# Nanobody design against a Salinarchaeum halobacterial output domain

The target was the halobacterial output domain-containing protein from Salinarchaeum, possibly a single domain of it.

Target sequence: MGDNGATPASVRVVRSLADAQGMDPSELTFRLGDVIDTDALDAMAAHDGNGWELSFEVEDHEVRVVPGEPIVVDGTEYH

Starting nanobody, numbered sequentially along the chain: QVQLQESGGGLVQPGGSLRLSCAASGTTSSSYAMGWYRQAPGKERELVASILGRSVRVYAESVEGRFTISRDNVKNTLYLQMNSLKPEDTAMYYCRDIRRDSWGQGTQVTVSS

Structure prediction before any mutation:
């Protein structure tokens, strides 16, 4: 019930970026919403099945989102 | 709150091209998160392509390299350029404002040999 199925994709992306940098999420100085519509990302990840993936760059990090899979930052999976 | 009108569907031969348009109207259109979905007879509606940010585009694996999504923010119009069309692309195509979960009525694309 506290698993990844309940956590929005946007929140998981922010957490993964923080983990990749050895930081707490509150210490990040960027806003994900300046790069991507976070509400839309969450809606797609929750409702639009599989067969798509998303890759984008934020603050020199490459992020990959695949529905139902761990977030990948710079090639490393984060949980 | 937002109203969406698709156009540009039709009958085309395999290998052909079509461009779909989706005119958006309503109270506000500041969101960039829009997409194209399709539903073939007997199948569930599926994502084709979406725009999630100024530089962020998503494509279904089945259409990558053949379809291009774009948006004219002045005209509030979303486009889907469909090249190298195949019979399996035959479907009703729907425009969606993803954040608002608003859908258009759809436009039929039929690819027939």
């Amino acid at each position: 019930m506290g698993d990844n199925g309940a956590t929005p994709a946007s929140v998981r992306v922010v957490r993964s970026l923080a983990d990749a940098q050895g930081m707490d999420p509150s210490e990040l100085t960027f806003r994900l919403g300046d790069v991507i519509d976070t509400d839309a990302l969450d809606a797609m990840a929750a409702h639009d099945g599989n067969g798509w993936e998303l890759s984008f760059e934020v603050e020199d990090h490459e992020v990959r989102v695949v529905p139902g899979e761990p977030i990948v930052v710079d090639g490393t999976e984060y949980h | 709150q937002v109203q969406l009108q698709e156009s540009g569907g039709g009958l085309v031969q395999p290998g052909g091209s079509l461009r779909l348009s989706c005119a958006a109207s309503g109270t506000t259109s500041s969101s960039y998160a829009m997409g194209w979905y399709r539903q073939a007879p007997g199948k569930e509606r599926e994502l084709v392509a979406s725009i999630l940010g100024r530089s962020v585009r998503v494509y279904a694996e089945s259409v990558e390299g053949r379809f291009t999504i774009s948006r004219d923010n002045v005209k509030n119009t979303l486009y889907l350029q469909m090249n190298s069309l195949k019979p399996e692309d035959t479907a009703m195509y729907y425009c969606r404002d993803i954040r608002r979960d608003s859908w258009g009525q759809g436009t039929q694309v039929t690819v027939s040999s």

All structures and binding outcomes described here were predicted by computation, and none was measured.

## Trial 1: S31D/R100S

Mutating the binder with S31D in CDR1 and R100S in CDR3 was predicted to be harmless, and the starting design remained the current lead. Neither position held a steady contact with the target before or after, although binder R99 gained packing against target D37. Both sites appeared peripheral enough to accept a shift toward negative charge.

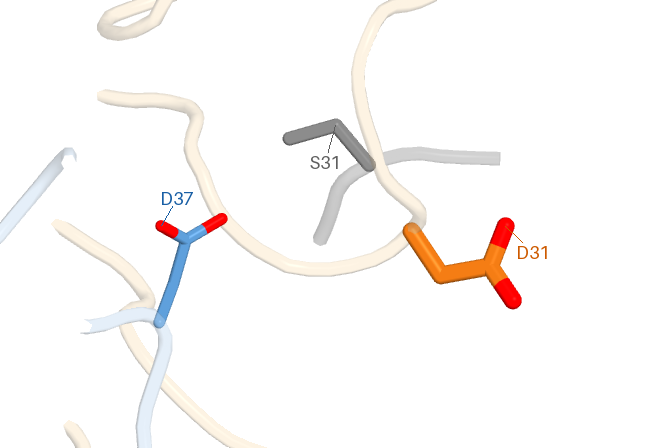
S31D near target D37, with the old side chain in gray, the new one in orange and target residues in blue. Dashes in these pictures mark polar contacts in a single prediction; the discussion ignores those that don't recur across predictions.

## Trial 2: L52F

With L52F in CDR2, computed binding went down sharply. The leucine had packed against target I36 and M44 while its backbone hydrogen-bonded to that of target D37. The phenylalanine variant could not be placed reliably on the target. A rigid aromatic ring may have been too bulky for a site that suited a branched aliphatic side chain.

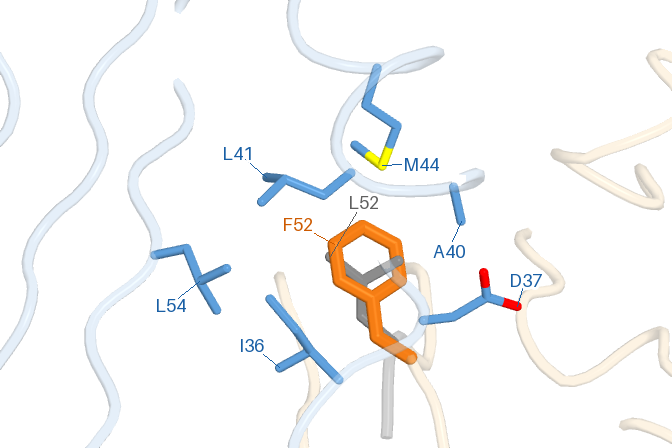
L52F with target I36, D37, A40, L41, M44 and L54.

## Trial 3: V58L/R96Q

V58L in CDR2 and R96Q in CDR3 together left the ranking about level and were not adopted. Binder V58 had touched target M44, W52 and L54, whereas leucine kept only W52. Glutamine did not replace the salt bridge from binder R96 to target D48.

Binder Y37 also lost its packing on target D48, and binder E61 its backbone hydrogen bond to target G51, while binder L52 gained target L54. These mostly lost contacts did not explain the level result.

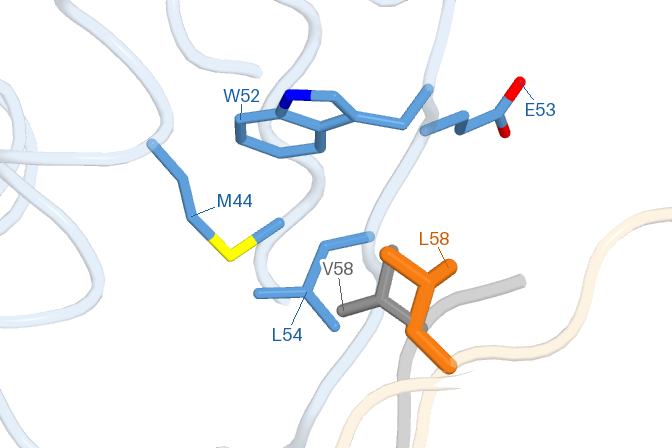
V58L with target M44, W52, E53 and L54.

## Trial 4: A33P

The CDR1 mutation A33P was disfavored by the calculation. Alanine had rested against target D37, and proline reached A40 as well, but binder V56 lost contact with target L54. Proline restricts the backbone and removes an amide hydrogen, so it may have shifted the binder at a cost greater than the added packing was worth.

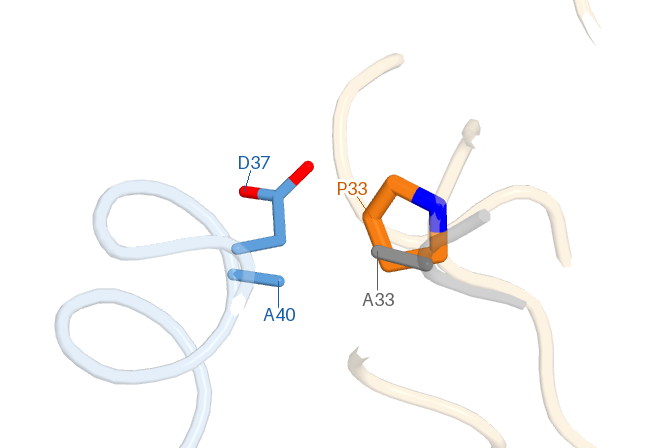
A33P with target D37 and A40.

## Trial 5: V58A

V58A ranked higher and became the current lead. Alanine gave up the valine's contact with target M44 but kept W52 and L54. Nearby, binder L52 gained target L54, binder V56 gained target V35, and binder Y59 formed a backbone hydrogen bond with target E53.

The smaller side chain probably let CDR2 settle closer to the target strand spanning W52 to F56, where backbone pairing depends on a close approach.

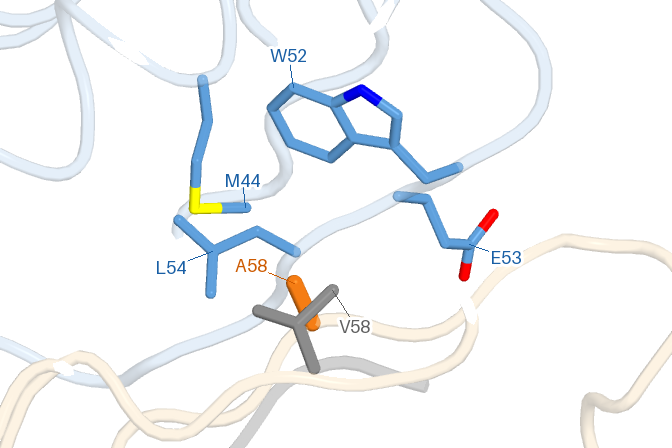
V58A with target M44, W52, E53 and L54.

## Trial 6: L52R/Y59I

The predicted effect of L52R/Y59I, both in CDR2, was strongly negative. In the current lead, binder L52 sat among target I36, L41, M44 and L54, and binder Y59 paired its backbone with target E53. The variant had no dependable binding orientation. Burying a charged arginine among hydrophobic residues was a plausible cause, though its effect could not be separated from that of Y59I.

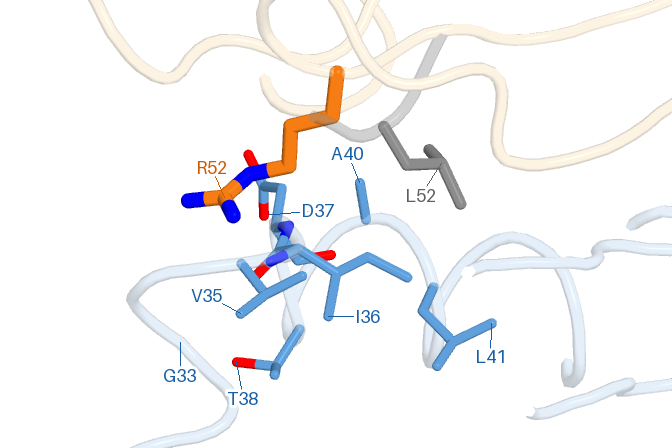
L52R laid onto the earlier design's pose, with target G33, V35, I36, D37, T38, A40 and L41.

## Trial 7: G53Y/A58Y

The CDR2 pair G53Y/A58Y ranked far lower than the current lead. Binder G53 had only grazed target V35, and binder A58 had fitted against target W52 and L54. With tyrosine at both sites, the modelled complex was too uncertain to assign contacts. Either ring could have crowded the interface, and replacing glycine may also have strained the loop.

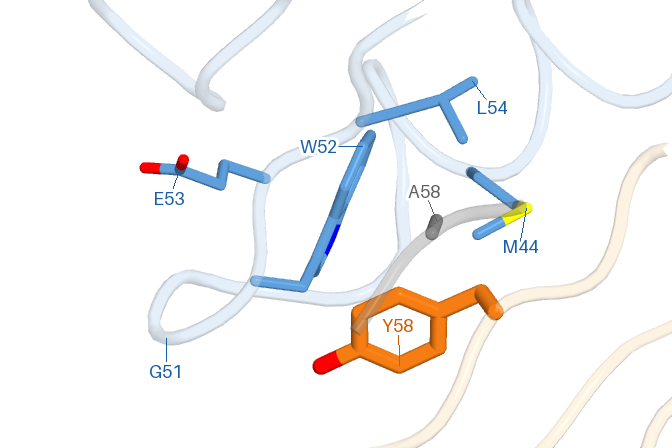
A58Y with target M44, G51, W52, E53 and L54.

## Trial 8: L52R/R57L

L52R/R57L was predicted to be very harmful, and no trustworthy pose emerged. Binder R57, also in CDR2, had made only marginal contact with target E53, L54 and S55, whereas binder L52 had been packed into the hydrophobic patch. Since L52R was shared with trial 6, it was the likelier cause, but R57L was not tested alone.

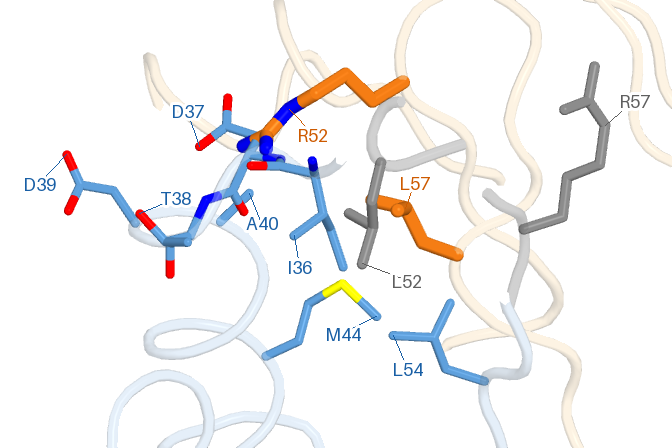
L52R/R57L laid onto the earlier design's pose, with target I36, D37, T38, D39, A40, M44 and L54.

## Trial 9: V56I

Computed binding went down with V56I in CDR2. Isoleucine touched the same target residues as valine: V35, I36, L54 and F56. The losses came elsewhere, in the packing of binder L52 on target L41, binder A58 on target W52 and binder R99 on target D37. The extra carbon may have propped the loop away from the surface without reaching any new partner.

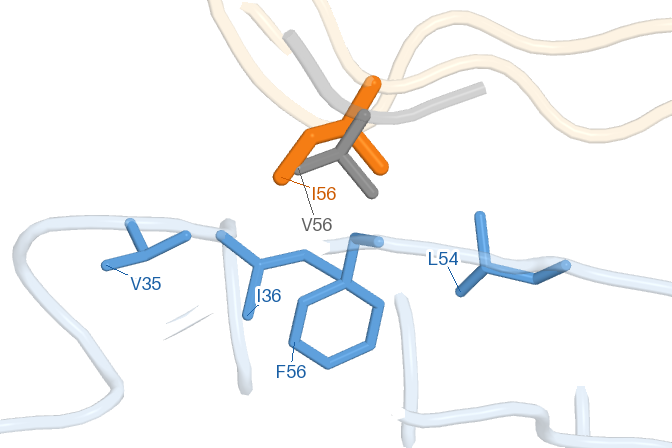
V56I with target V35, I36, L54 and F56.

## Trial 10: L52A

The calculation strongly disfavored L52A and gave no reliable arrangement of the complex. Alanine could in principle have kept the backbone hydrogen bond to target D37, but was too short to fill the space among target I36, L41, M44 and L54. Together with L52F, this suggested that the site required the right size and shape as well as hydrophobicity.

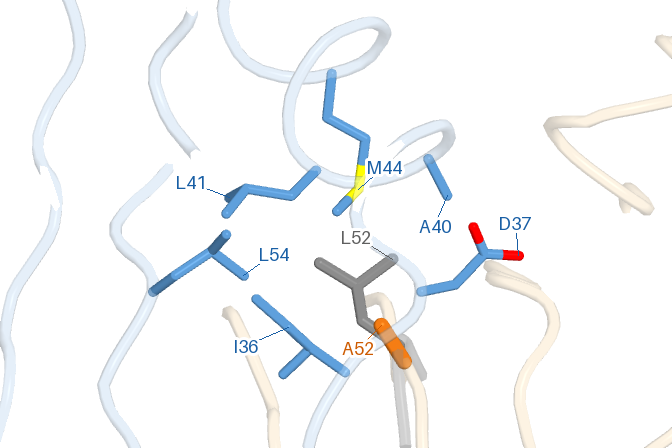
L52A with target I36, D37, A40, L41, M44 and L54.

## Trial 11: A58L/R99Q

Combining A58L with the CDR3 mutation R99Q had a large negative predicted effect. Leucine kept target L54 but lost W52. Binder R99 had formed salt bridges with target D37 and D39, while glutamine only packed against and hydrogen-bonded to D39.

Packing also disappeared between binder S50 and target M44, binder L52 and target L41, and binder V56 and target L54. Both added bulk and lost charge pairing could have contributed.

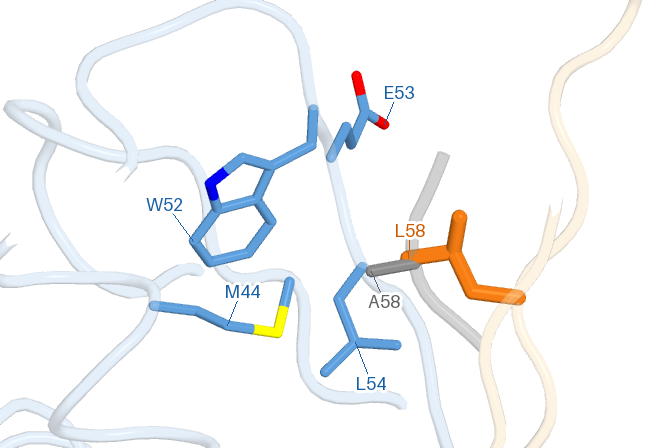
A58L with target M44, W52, E53 and L54.

## Trial 12: T28S

T28S in CDR1 was predicted to be harmless but brought no gain, so the current lead stood. Neither threonine nor serine engaged the target steadily, consistent with a methyl group being removed from a site outside the interface.

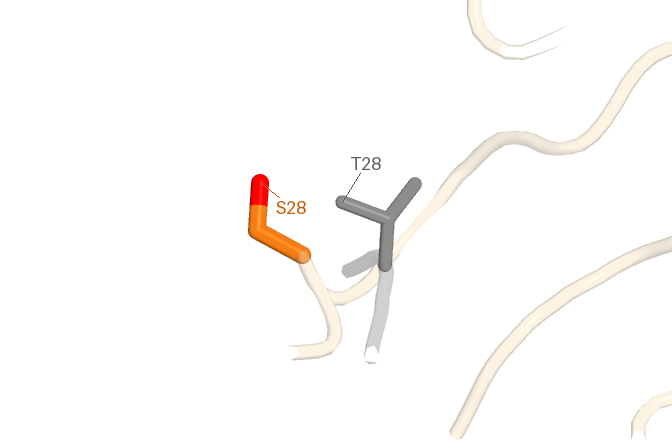
T28S, with no target residue close enough to be drawn.

## Trial 13: R96Q

On its own, R96Q ranked lower. The salt bridge to target D48 was lost, and the shorter, neutral glutamine found no steady partner. Binder L52 also lost packing on target L41, as did binder E61 on target G51.

This suggested that the charge pair helped hold the binder in place. The same mutation had accompanied a level result in trial 3, so its cost may have depended on the residue at binder position 58.

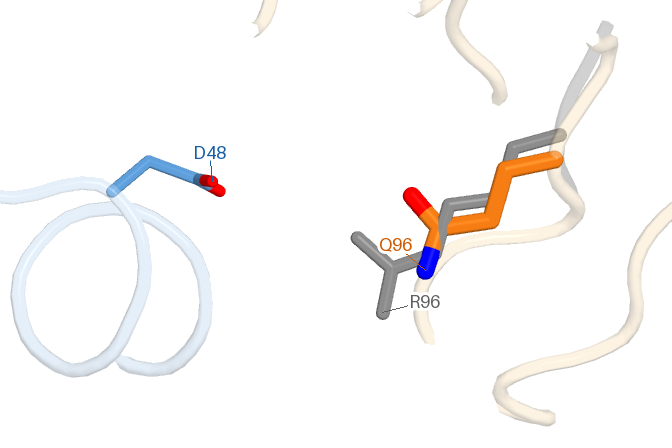
R96Q with target D48.

## Trial 14: S31T/A58V

Computed binding fell steeply with S31T/A58V. Binder position 31 still made no steady contact. The restored valine regained target M44 alongside W52 and L54, but binder L52 lost target L54, and the backbone bond from binder Y59 to target E53 disappeared.

This undid much of the rearrangement in trial 5 and pointed to bulk at position 58. The drop was larger than that earlier gain, however, and S31T may have played a part.

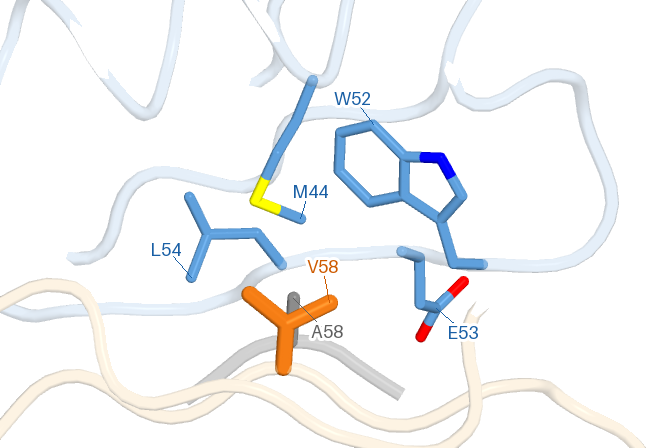
A58V with target M44, W52, E53 and L54.

## Trial 15: R54P/R57F

The CDR2 pair R54P/R57F was predicted to be helpful and became the current lead, retaining V58A. Like the arginines they replaced, binder P54 only skimmed target V35, and binder F57 only brushed target E53, L54 and S55. A close approach of like charges, binder E61 and target E53, went away.

Relief of that repulsion may have helped, as might a loop stiffened by proline. The direct contacts explained little, and neither mutation could be credited alone.

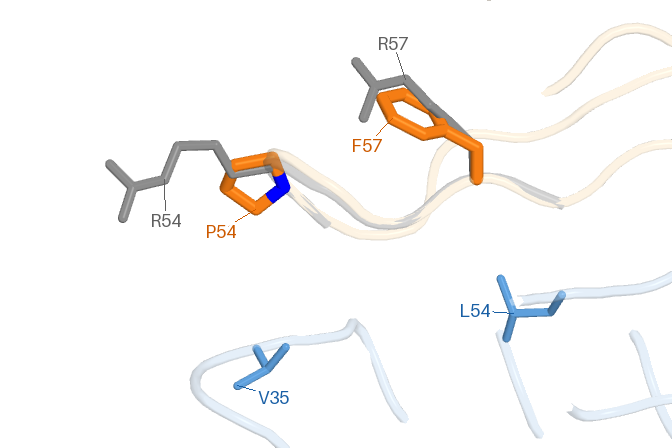
R54P/R57F with target V35 and L54.

## Trial 16: S55N/V56A

S55N/V56A, again in CDR2, was favored by the calculation and was carried forward into the current lead. Binder S55 had lightly touched target F56, and asparagine made similarly faint contact with target S55 and F56. Alanine at binder position 56 kept target I36 and F56 but released V35 and L54. Binder L52 lost target I36.

In the new model, binder F57 paired its backbone with target S55. A smaller residue at 56 may have let the strands approach, which would fit the lower ranking of V56I, although S55N could also have contributed.

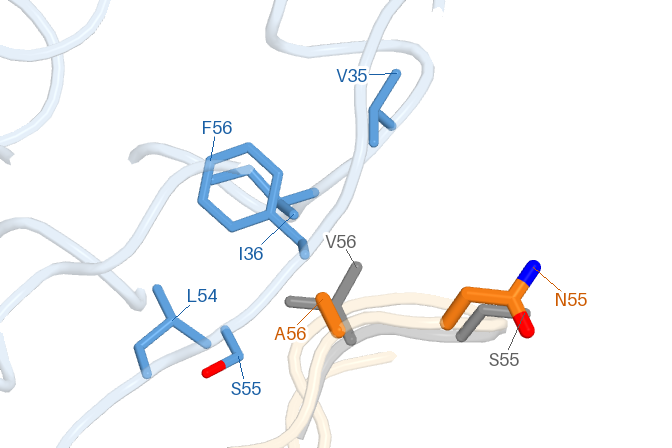
S55N/V56A with target V35, I36, L54, S55 and F56.

## Trial 17: L52R/A56E

L52R/A56E ranked far lower and yielded no credible docked structure. In the current lead, binder L52 packed against target A40, L41, M44 and L54, and binder A56 against target I36 and F56. Both mutations put long, charged side chains into nonpolar surroundings, where shedding water is costly. Either could have disrupted the fit.

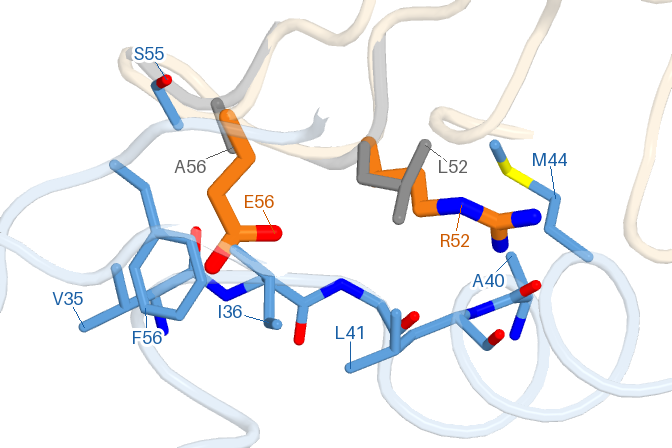
L52R/A56E laid onto the earlier design's pose, with target V35, I36, D37, A40, L41, M44, S55 and F56.

## Trial 18: F57W

The predicted effect of F57W was neutral, and phenylalanine was kept. Both residues made the same backbone hydrogen bond with target S55. Because this position engaged the target through its main chain, the larger ring apparently had little to add or disturb.

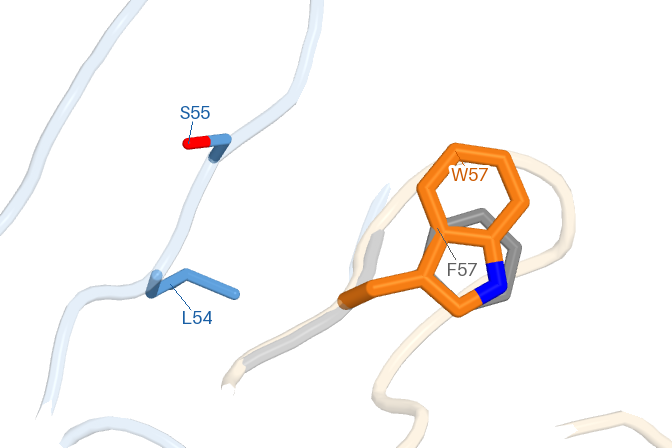
F57W with target L54 and S55.

## The final design and what the target favored

The best design came from trial 16 and carried R54P/S55N/V56A/R57F/V58A, all in CDR2. It ranked far higher than the start, with a confidently predicted interface.

Final sequence: QVQLQESGGGLVQPGGSLRLSCAASGTTSSSYAMGWYRQAPGKERELVASILGPNAFAYAESVEGRFTISRDNVKNTLYLQMNSLKPEDTAMYYCRDIRRDSWGQGTQVTVSS

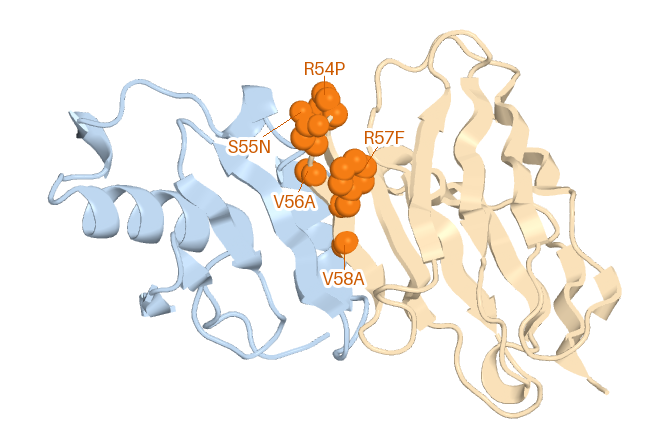
The whole final complex, with the target in pale blue, the binder in pale orange and side chains that differ from the start as orange spheres.

The predictions favored leucine at binder position 52, nested among target A40, L41, M44 and L54 and backbone-bonded to target D37. Phenylalanine, alanine and every combination containing arginine there were strongly disfavored. Binder L47 on target W52, binder S50 on target M44 and binder I98 on target A40 and M44 extended the packing, but were never varied.

Along the target strand, the calculations favored small side chains and backbone pairing. Binder F57, Y59 and E61 made main-chain hydrogen bonds to target S55, E53 and G51, respectively. Alanine was preferred at binder position 58 and, alongside S55N, at 56, while position 57 accepted either aromatic residue tried. Binder E64 lay near target E53, a possible repulsion that went untested.

Around the hydrophobic center, the predictions supported arginines facing the target's aspartates: binder R96 with D48, which binder Y37 also hydrogen-bonded, and binder R99 with D37. The case for R99 was less direct, since it was never mutated alone. Binder positions 28, 31 and 100 appeared to offer little.

Overall, the predictions favored keeping L52 and these arginines, and avoiding proline at binder position 33, charge at 52 or 56, and added bulk at 56 or 58.